The target is an antibiotic biosynthesis monooxygenase from Actinomycetes.

Target sequence: MIVRMWEATIAPGRYDEAVEWVRRDLVKRALFTAGCMAAEILVHEGSPASVVLLTRWDVAPVFAEGPPDGMFVRARAQHLQTLRPDIA

Starting antibody Fv, numbered sequentially along each chain: VH: QVQLVQSGAEVKKPGSSVKVSCKASGGSFSNSLVSWVRQAPGQGLEWMGGIVPNFDIANYAQKFQGRVTITADESTSTAYMELSSLRSEDTAVYYCARSLLFGPANLEIWGQGTMVTVSS VL: DIQMTQSPSTLSASVGDRVTITCRASRDVNSALAWYQQKPGKAPKLLIYLASRLQSGVPSRFSGSGSGTEFTLTISSLQPDDFATYYCQQQYSYEGYTFGGGTKVEIK

All structures here are computational models, and every outcome is a prediction drawn from them rather than a measurement.

## Variant 1: heavy position 105

Heavy Ala105Leu, in CDR-H3, is predicted to boost binding relative to the starting design. Alanine meets only target Ala34, whereas leucine also reaches Thr33 in the same loop and Phe32 at the end of the adjoining helix. The longer nonpolar side chain probably covers surface that a methyl group leaves exposed. This variant becomes the baseline.

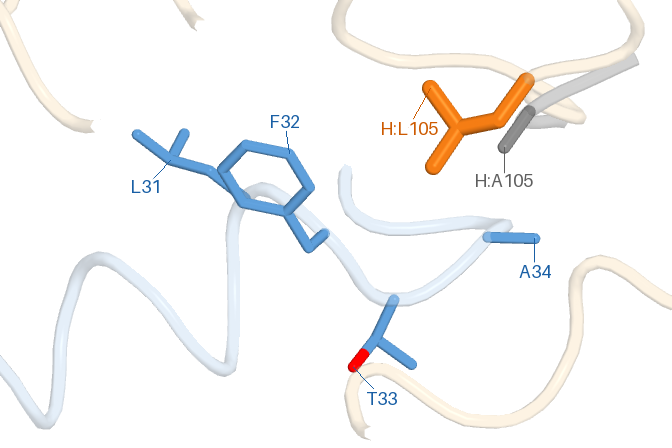
Heavy Ala105Leu beside target Leu31, Phe32, Thr33 and Ala34, with the old side chain in gray, the new one in orange and target residues in blue. The close-ups each come from a single predicted structure, whose polar contacts are dashed; a bond that most other predictions lack is treated as absent in the text.

## Variant 2: heavy position 33

Heavy Leu33Ile, in CDR-H1, gives a predicted gain. Both isomers rest against target Phe32. Elsewhere, light Tyr94 picks up target Phe63, while heavy Leu105 loses Phe32 and heavy Gly103 loses a backbone hydrogen bond to target Gly35. Branching nearer the backbone may suit the aromatic ring, but these mixed contacts do not clearly explain the gain. The change is carried forward.

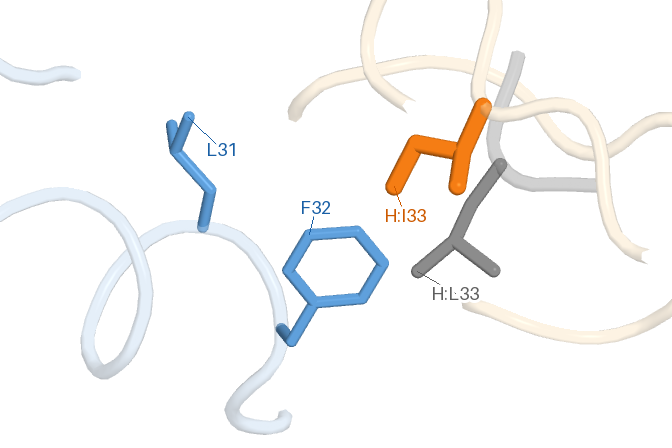
Heavy Leu33Ile near target Leu31 and Phe32.

## Variant 3: heavy position 50

Heavy Gly50Thr, in CDR-H2, is predicted to be strongly deleterious. Glycine only grazes target Phe32, and threonine presses against it. Heavy Ile33 loses that ring, and heavy Ile57 trades target Val27 for it. New hydrogen bonds from light Gln91 and Tyr92 to the target backbone evidently do not compensate. A branched side chain may crowd the space around Phe32, and the baseline stands.

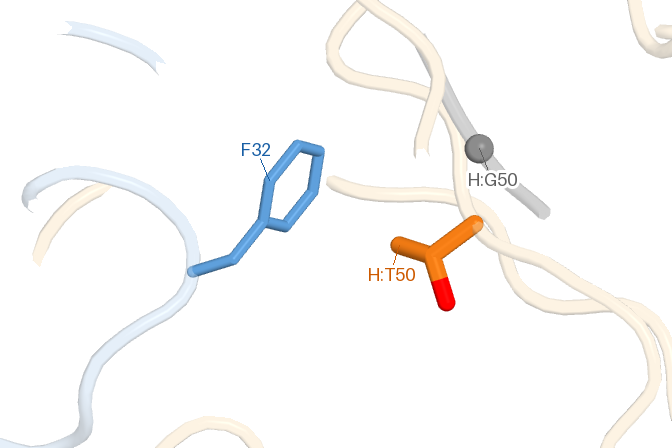
Heavy Gly50Thr next to target Phe32.

## Variant 4: heavy position 50 and light position 92

Heavy Gly50Ser + light Tyr92Ile comes out behind in the prediction. Serine makes fuller contact with target Phe32 than glycine does. In CDR-L3, the backbone hydrogen bond from Tyr92 to target Ala34 gives way to an isoleucine contact with target Val62. Heavy Val52, heavy Ile57 and light Tyr94 also lose target Leu31, Val27 and Phe63, respectively. Either change could be responsible, and neither is kept.

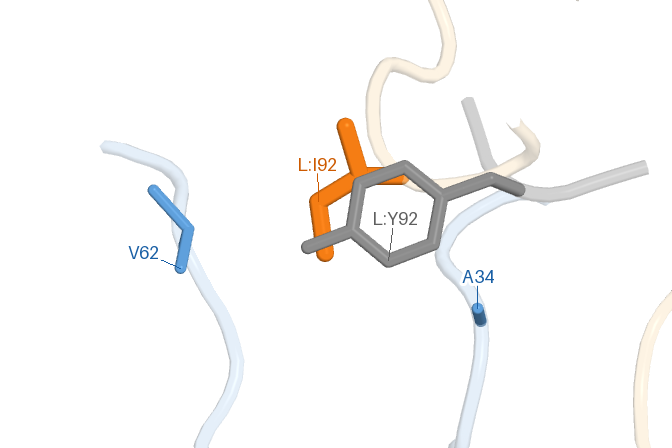
Light Tyr92Ile with target Ala34 and Val62.

## Variant 5: heavy position 56

Heavy Asp56Asn, in CDR-H2, is predicted to be neutral. Aspartate takes part in a backbone hydrogen bond with target Arg24, while asparagine has no persistent target contact. Neither that bond nor the negative charge seems to contribute much. The baseline retains aspartate.

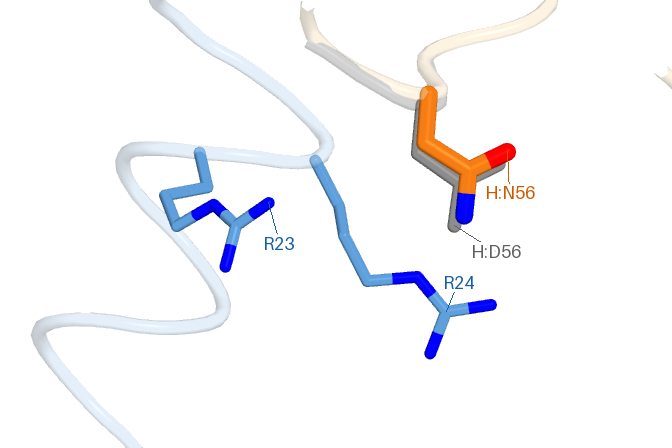
Heavy Asp56Asn near target Arg23 and Arg24.

## Variant 6: heavy position 102

A large predicted loss follows heavy Phe102Met, in CDR-H3. Phenylalanine lies across target Leu31, Cys36 and the strand residues Met37, Ala38 and Ala39, whereas methionine merely brushes Met37. The antibody shifts on the target: light Tyr94 leaves Phe32 and Phe63, and light Asn30 and Leu50 reach Val62 and Val59. A flexible side chain, though hydrophobic, apparently cannot replace the broad, rigid ring. The change is dropped.

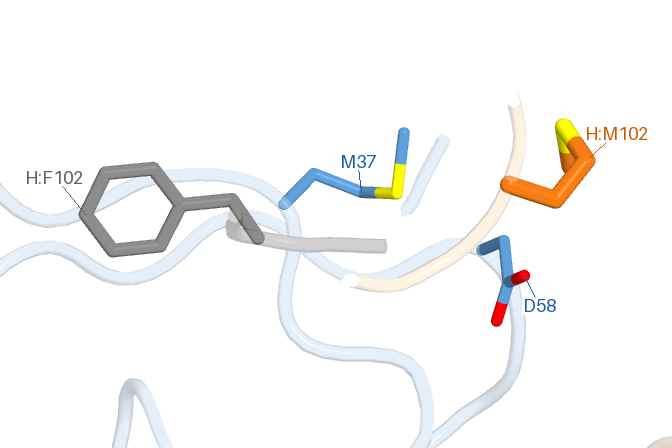
Heavy Phe102Met with target Met37 and Asp58, the old binder overlaid on the new pose.

## Variant 7: heavy position 50

Heavy Gly50Ala leaves predicted binding about the same. The added methyl group turns a marginal contact with target Phe32 into a fuller one, while light Tyr94 loses target Phe63. Set against threonine in variant 3, this suggests room for a methyl group but little more. Glycine stays in the baseline.

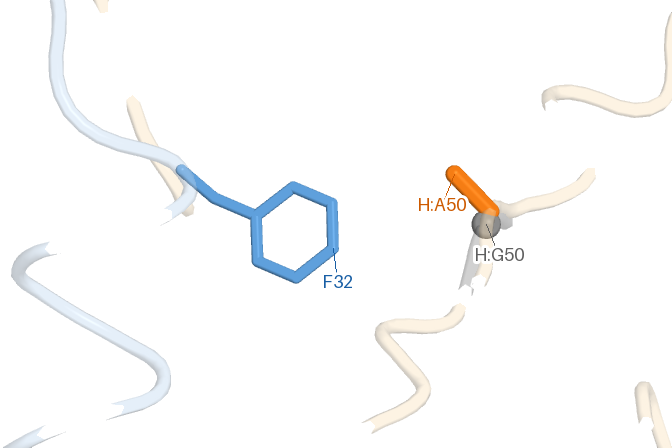
Heavy Gly50Ala next to target Phe32.

## Variant 8: heavy position 33 and light position 97

Heavy Ile33Met + light Tyr97Gln is predicted to diminish binding. Methionine preserves the contact with target Phe32. In CDR-L3, Tyr97 both leans on that residue and hydrogen-bonds to its backbone, but glutamine hardly reaches it. Heavy Leu105 regains Phe32, and light Gln91 forms a backbone hydrogen bond with target Ala34. Losing the tyrosine's dual role is a plausible cause, although methionine's effect cannot be separated. Both changes are discarded.

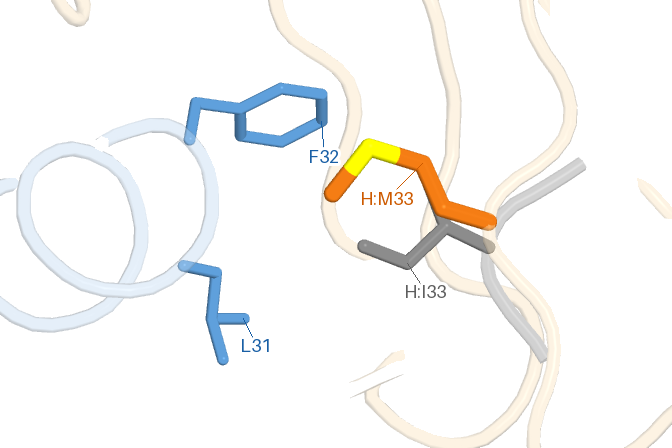
Heavy Ile33Met near target Leu31 and Phe32.

## Variant 9: heavy positions 50 and 59

Heavy Gly50Leu + heavy Asn59Met, both in CDR-H2, falls far behind in the prediction. In the baseline, Gly50 sits at the edge of target Phe32, and Asn59 lies against target Lys28 and Phe32. The variant cannot be placed reliably on the target, so its contacts are unknown. Crowding by leucine would fit the threonine result, but methionine may also contribute. The baseline is unchanged.

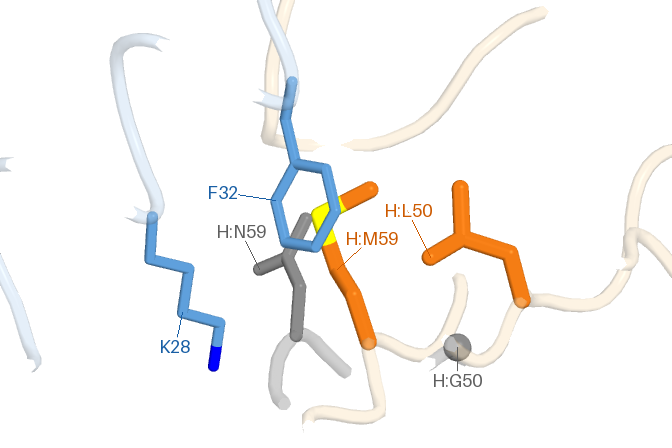
Heavy Gly50Leu + heavy Asn59Met with target Lys28 and Phe32.

## Variant 10: light positions 91 and 92

Light Gln91Asp + light Tyr92His, in CDR-L3, is predicted to be beneficial. Like glutamine, aspartate only skims target Ala34, and histidine keeps the backbone-to-backbone hydrogen bond that tyrosine makes with that residue. The pair adds a negative charge and a smaller ring, but the unchanged contacts do not explain the gain, and neither change can be credited alone. Both enter the baseline.

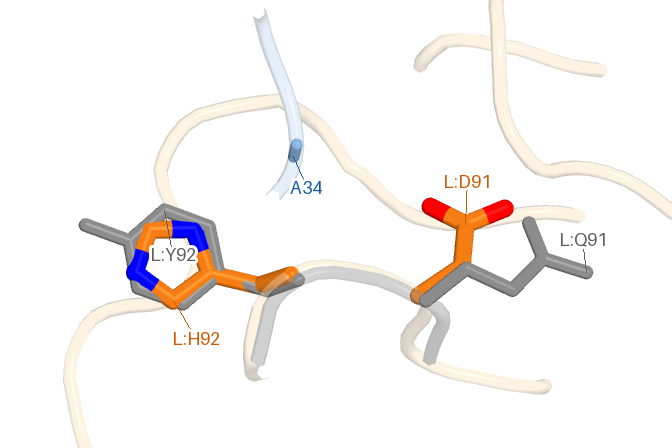
Light Gln91Asp + light Tyr92His beside target Ala34.

## Variant 11: heavy position 103

Heavy Gly103Lys, in CDR-H3, is predicted to diminish binding sharply. Both residues make only glancing contact with target Cys36. Heavy Leu105 regains target Phe32, and heavy Phe55 loses a backbone hydrogen bond with target Arg23. These differences say little about so large a loss. Glycine may permit a loop shape that positions heavy Phe102, or the positive charge may be unfavorable. Glycine is retained.

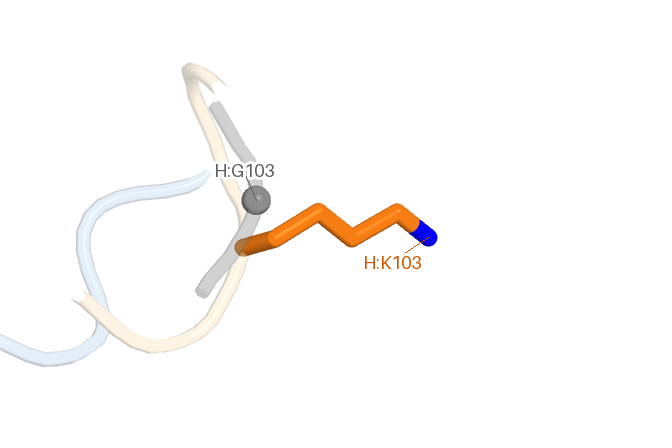
Heavy Gly103Lys, with no target residue close enough to be drawn.

## Variant 12: heavy position 57

For heavy Ile57Met, in CDR-H2, the result is a predicted loss. Isoleucine contacts Arg23, Val27 and Lys28 along the target helix, and methionine keeps only Val27 and Lys28. The hydrogen bond between heavy Phe55 and Arg23 also disappears, as does the contact of heavy Phe102 with target Ala39. The stiffer, branched isoleucine probably fits the helix surface more closely, and it stays.

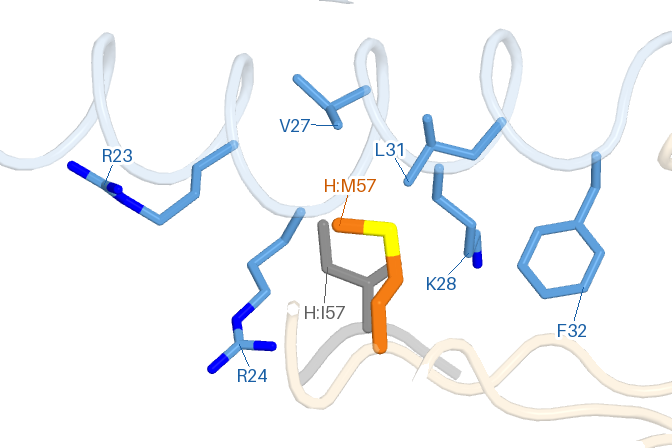
Heavy Ile57Met along target Arg23, Arg24, Val27 and Lys28.

## Variant 13: heavy positions 102 and 105

Heavy Phe102Tyr + heavy Leu105Ala is predicted to be deleterious. Tyrosine holds target Leu31, Met37 and Ala38 but gives up Cys36 and Ala39, and alanine loses leucine's contacts with target Thr33 and Ala34. Light His92 loses its hydrogen bond to Ala34, while heavy Gly103 gains one to Cys36. Reversing the gain of variant 1 probably explains some of the loss, leaving the cost of the tyrosine hydroxyl unresolved. Neither change is adopted.

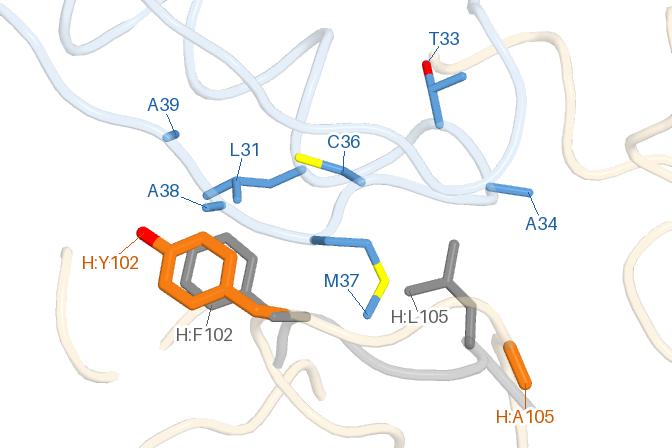
Heavy Phe102Tyr + heavy Leu105Ala against target Leu31, Thr33, Ala34 and Cys36 through Ala39.

## Variant 14: heavy position 102 and light position 94

Heavy Phe102Ile + light Tyr94Asp produces a large predicted loss. Of the surface phenylalanine covers, isoleucine reaches only target Met37. In CDR-L3, Tyr94 spans target Arg29 and Phe32, whereas aspartate keeps Arg29 alone. Heavy Ile57 also loses target Arg23 and Val27. Removing either ring could matter, and placing an acid beside Arg29 does not rescue the pair. The baseline stands.

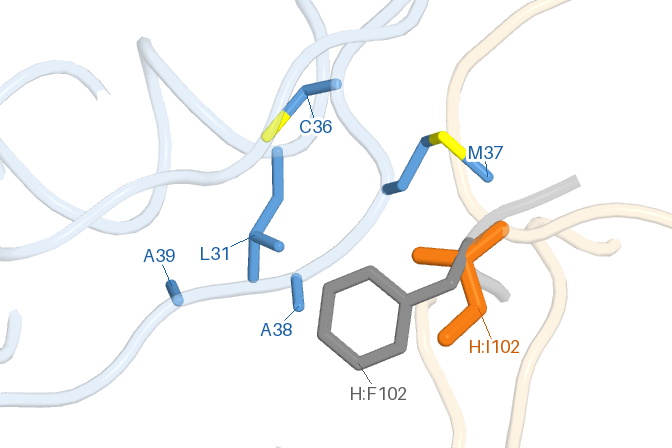
Heavy Phe102Ile with target Leu31 and Cys36 through Ala39.

## Variant 15: heavy position 102

Heavy Phe102Asn comes out far behind in the prediction. Asparagine retains only target Met37 among the ring's partners. Heavy Ile57 loses target Arg23, and light His92 loses its hydrogen bond to target Ala34. A small polar amide seems poorly suited to this largely nonpolar patch; together with the methionine result, this points to a need for size and shape as well as hydrophobicity. Phenylalanine is retained.

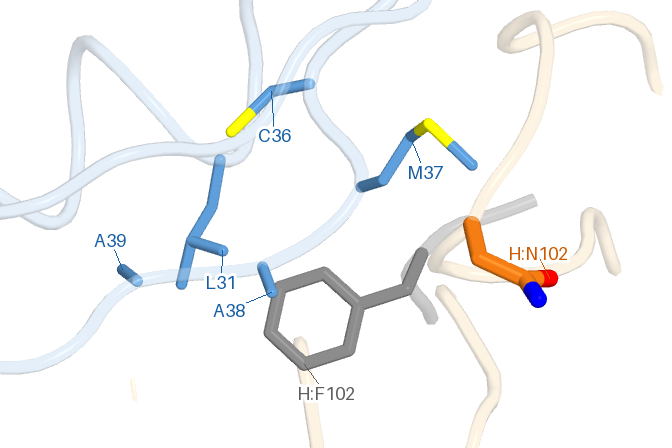
Heavy Phe102Asn with target Leu31 and Cys36 through Ala39.

## Final design and target preferences

The best design overall is variant 10, which carries heavy Leu33Ile + heavy Ala105Leu + light Gln91Asp + light Tyr92His. It comes out far ahead of the starting design in the prediction, and its interface is modeled with confidence.

Final sequence: VH: QVQLVQSGAEVKKPGSSVKVSCKASGGSFSNSIVSWVRQAPGQGLEWMGGIVPNFDIANYAQKFQGRVTITADESTSTAYMELSSLRSEDTAVYYCARSLLFGPLNLEIWGQGTMVTVSS VL: DIQMTQSPSTLSASVGDRVTITCRASRDVNSALAWYQQKPGKAPKLLIYLASRLQSGVPSRFSGSGSGTEFTLTISSLQPDDFATYYCQQDHSYEGYTFGGGTKVEIK

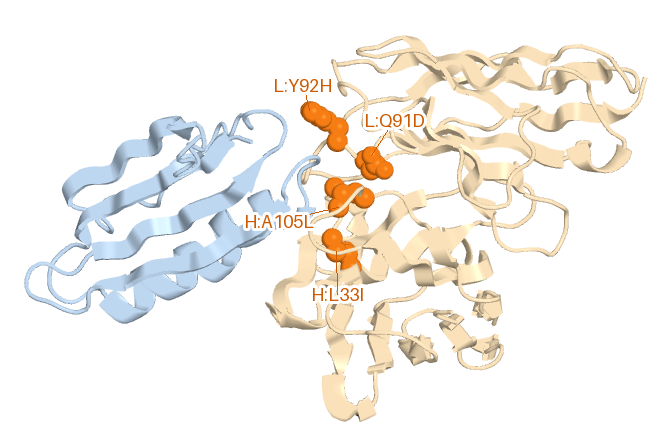
The whole final complex, with the target in pale blue, the binder in pale orange and side chains that differ from the start as orange spheres.

The predictions favor close, mostly nonpolar packing around target Leu31 and Phe32 and the loop and strand that follow. Heavy position 102 wants phenylalanine, spanning target Leu31 and Cys36 through Ala39. Leucine at heavy 105 covers target Thr33 and Ala34, and isoleucine at heavy 57 suits the helix from Arg23 to Lys28. Target Phe32 is enclosed by heavy Ile33, Val52 and Asn59 and by light Tyr94 and Tyr97; both tyrosines appear worth keeping, although each is replaced only alongside another change. Light Asp91 and His92 are favored as a pair, preserving the backbone hydrogen bond to target Ala34, while heavy 56 accepts aspartate or asparagine.

The predictions argue against nonaromatic residues at heavy 102, anything larger than alanine at heavy 50, lysine in place of heavy Gly103, and methionine in place of heavy Ile57.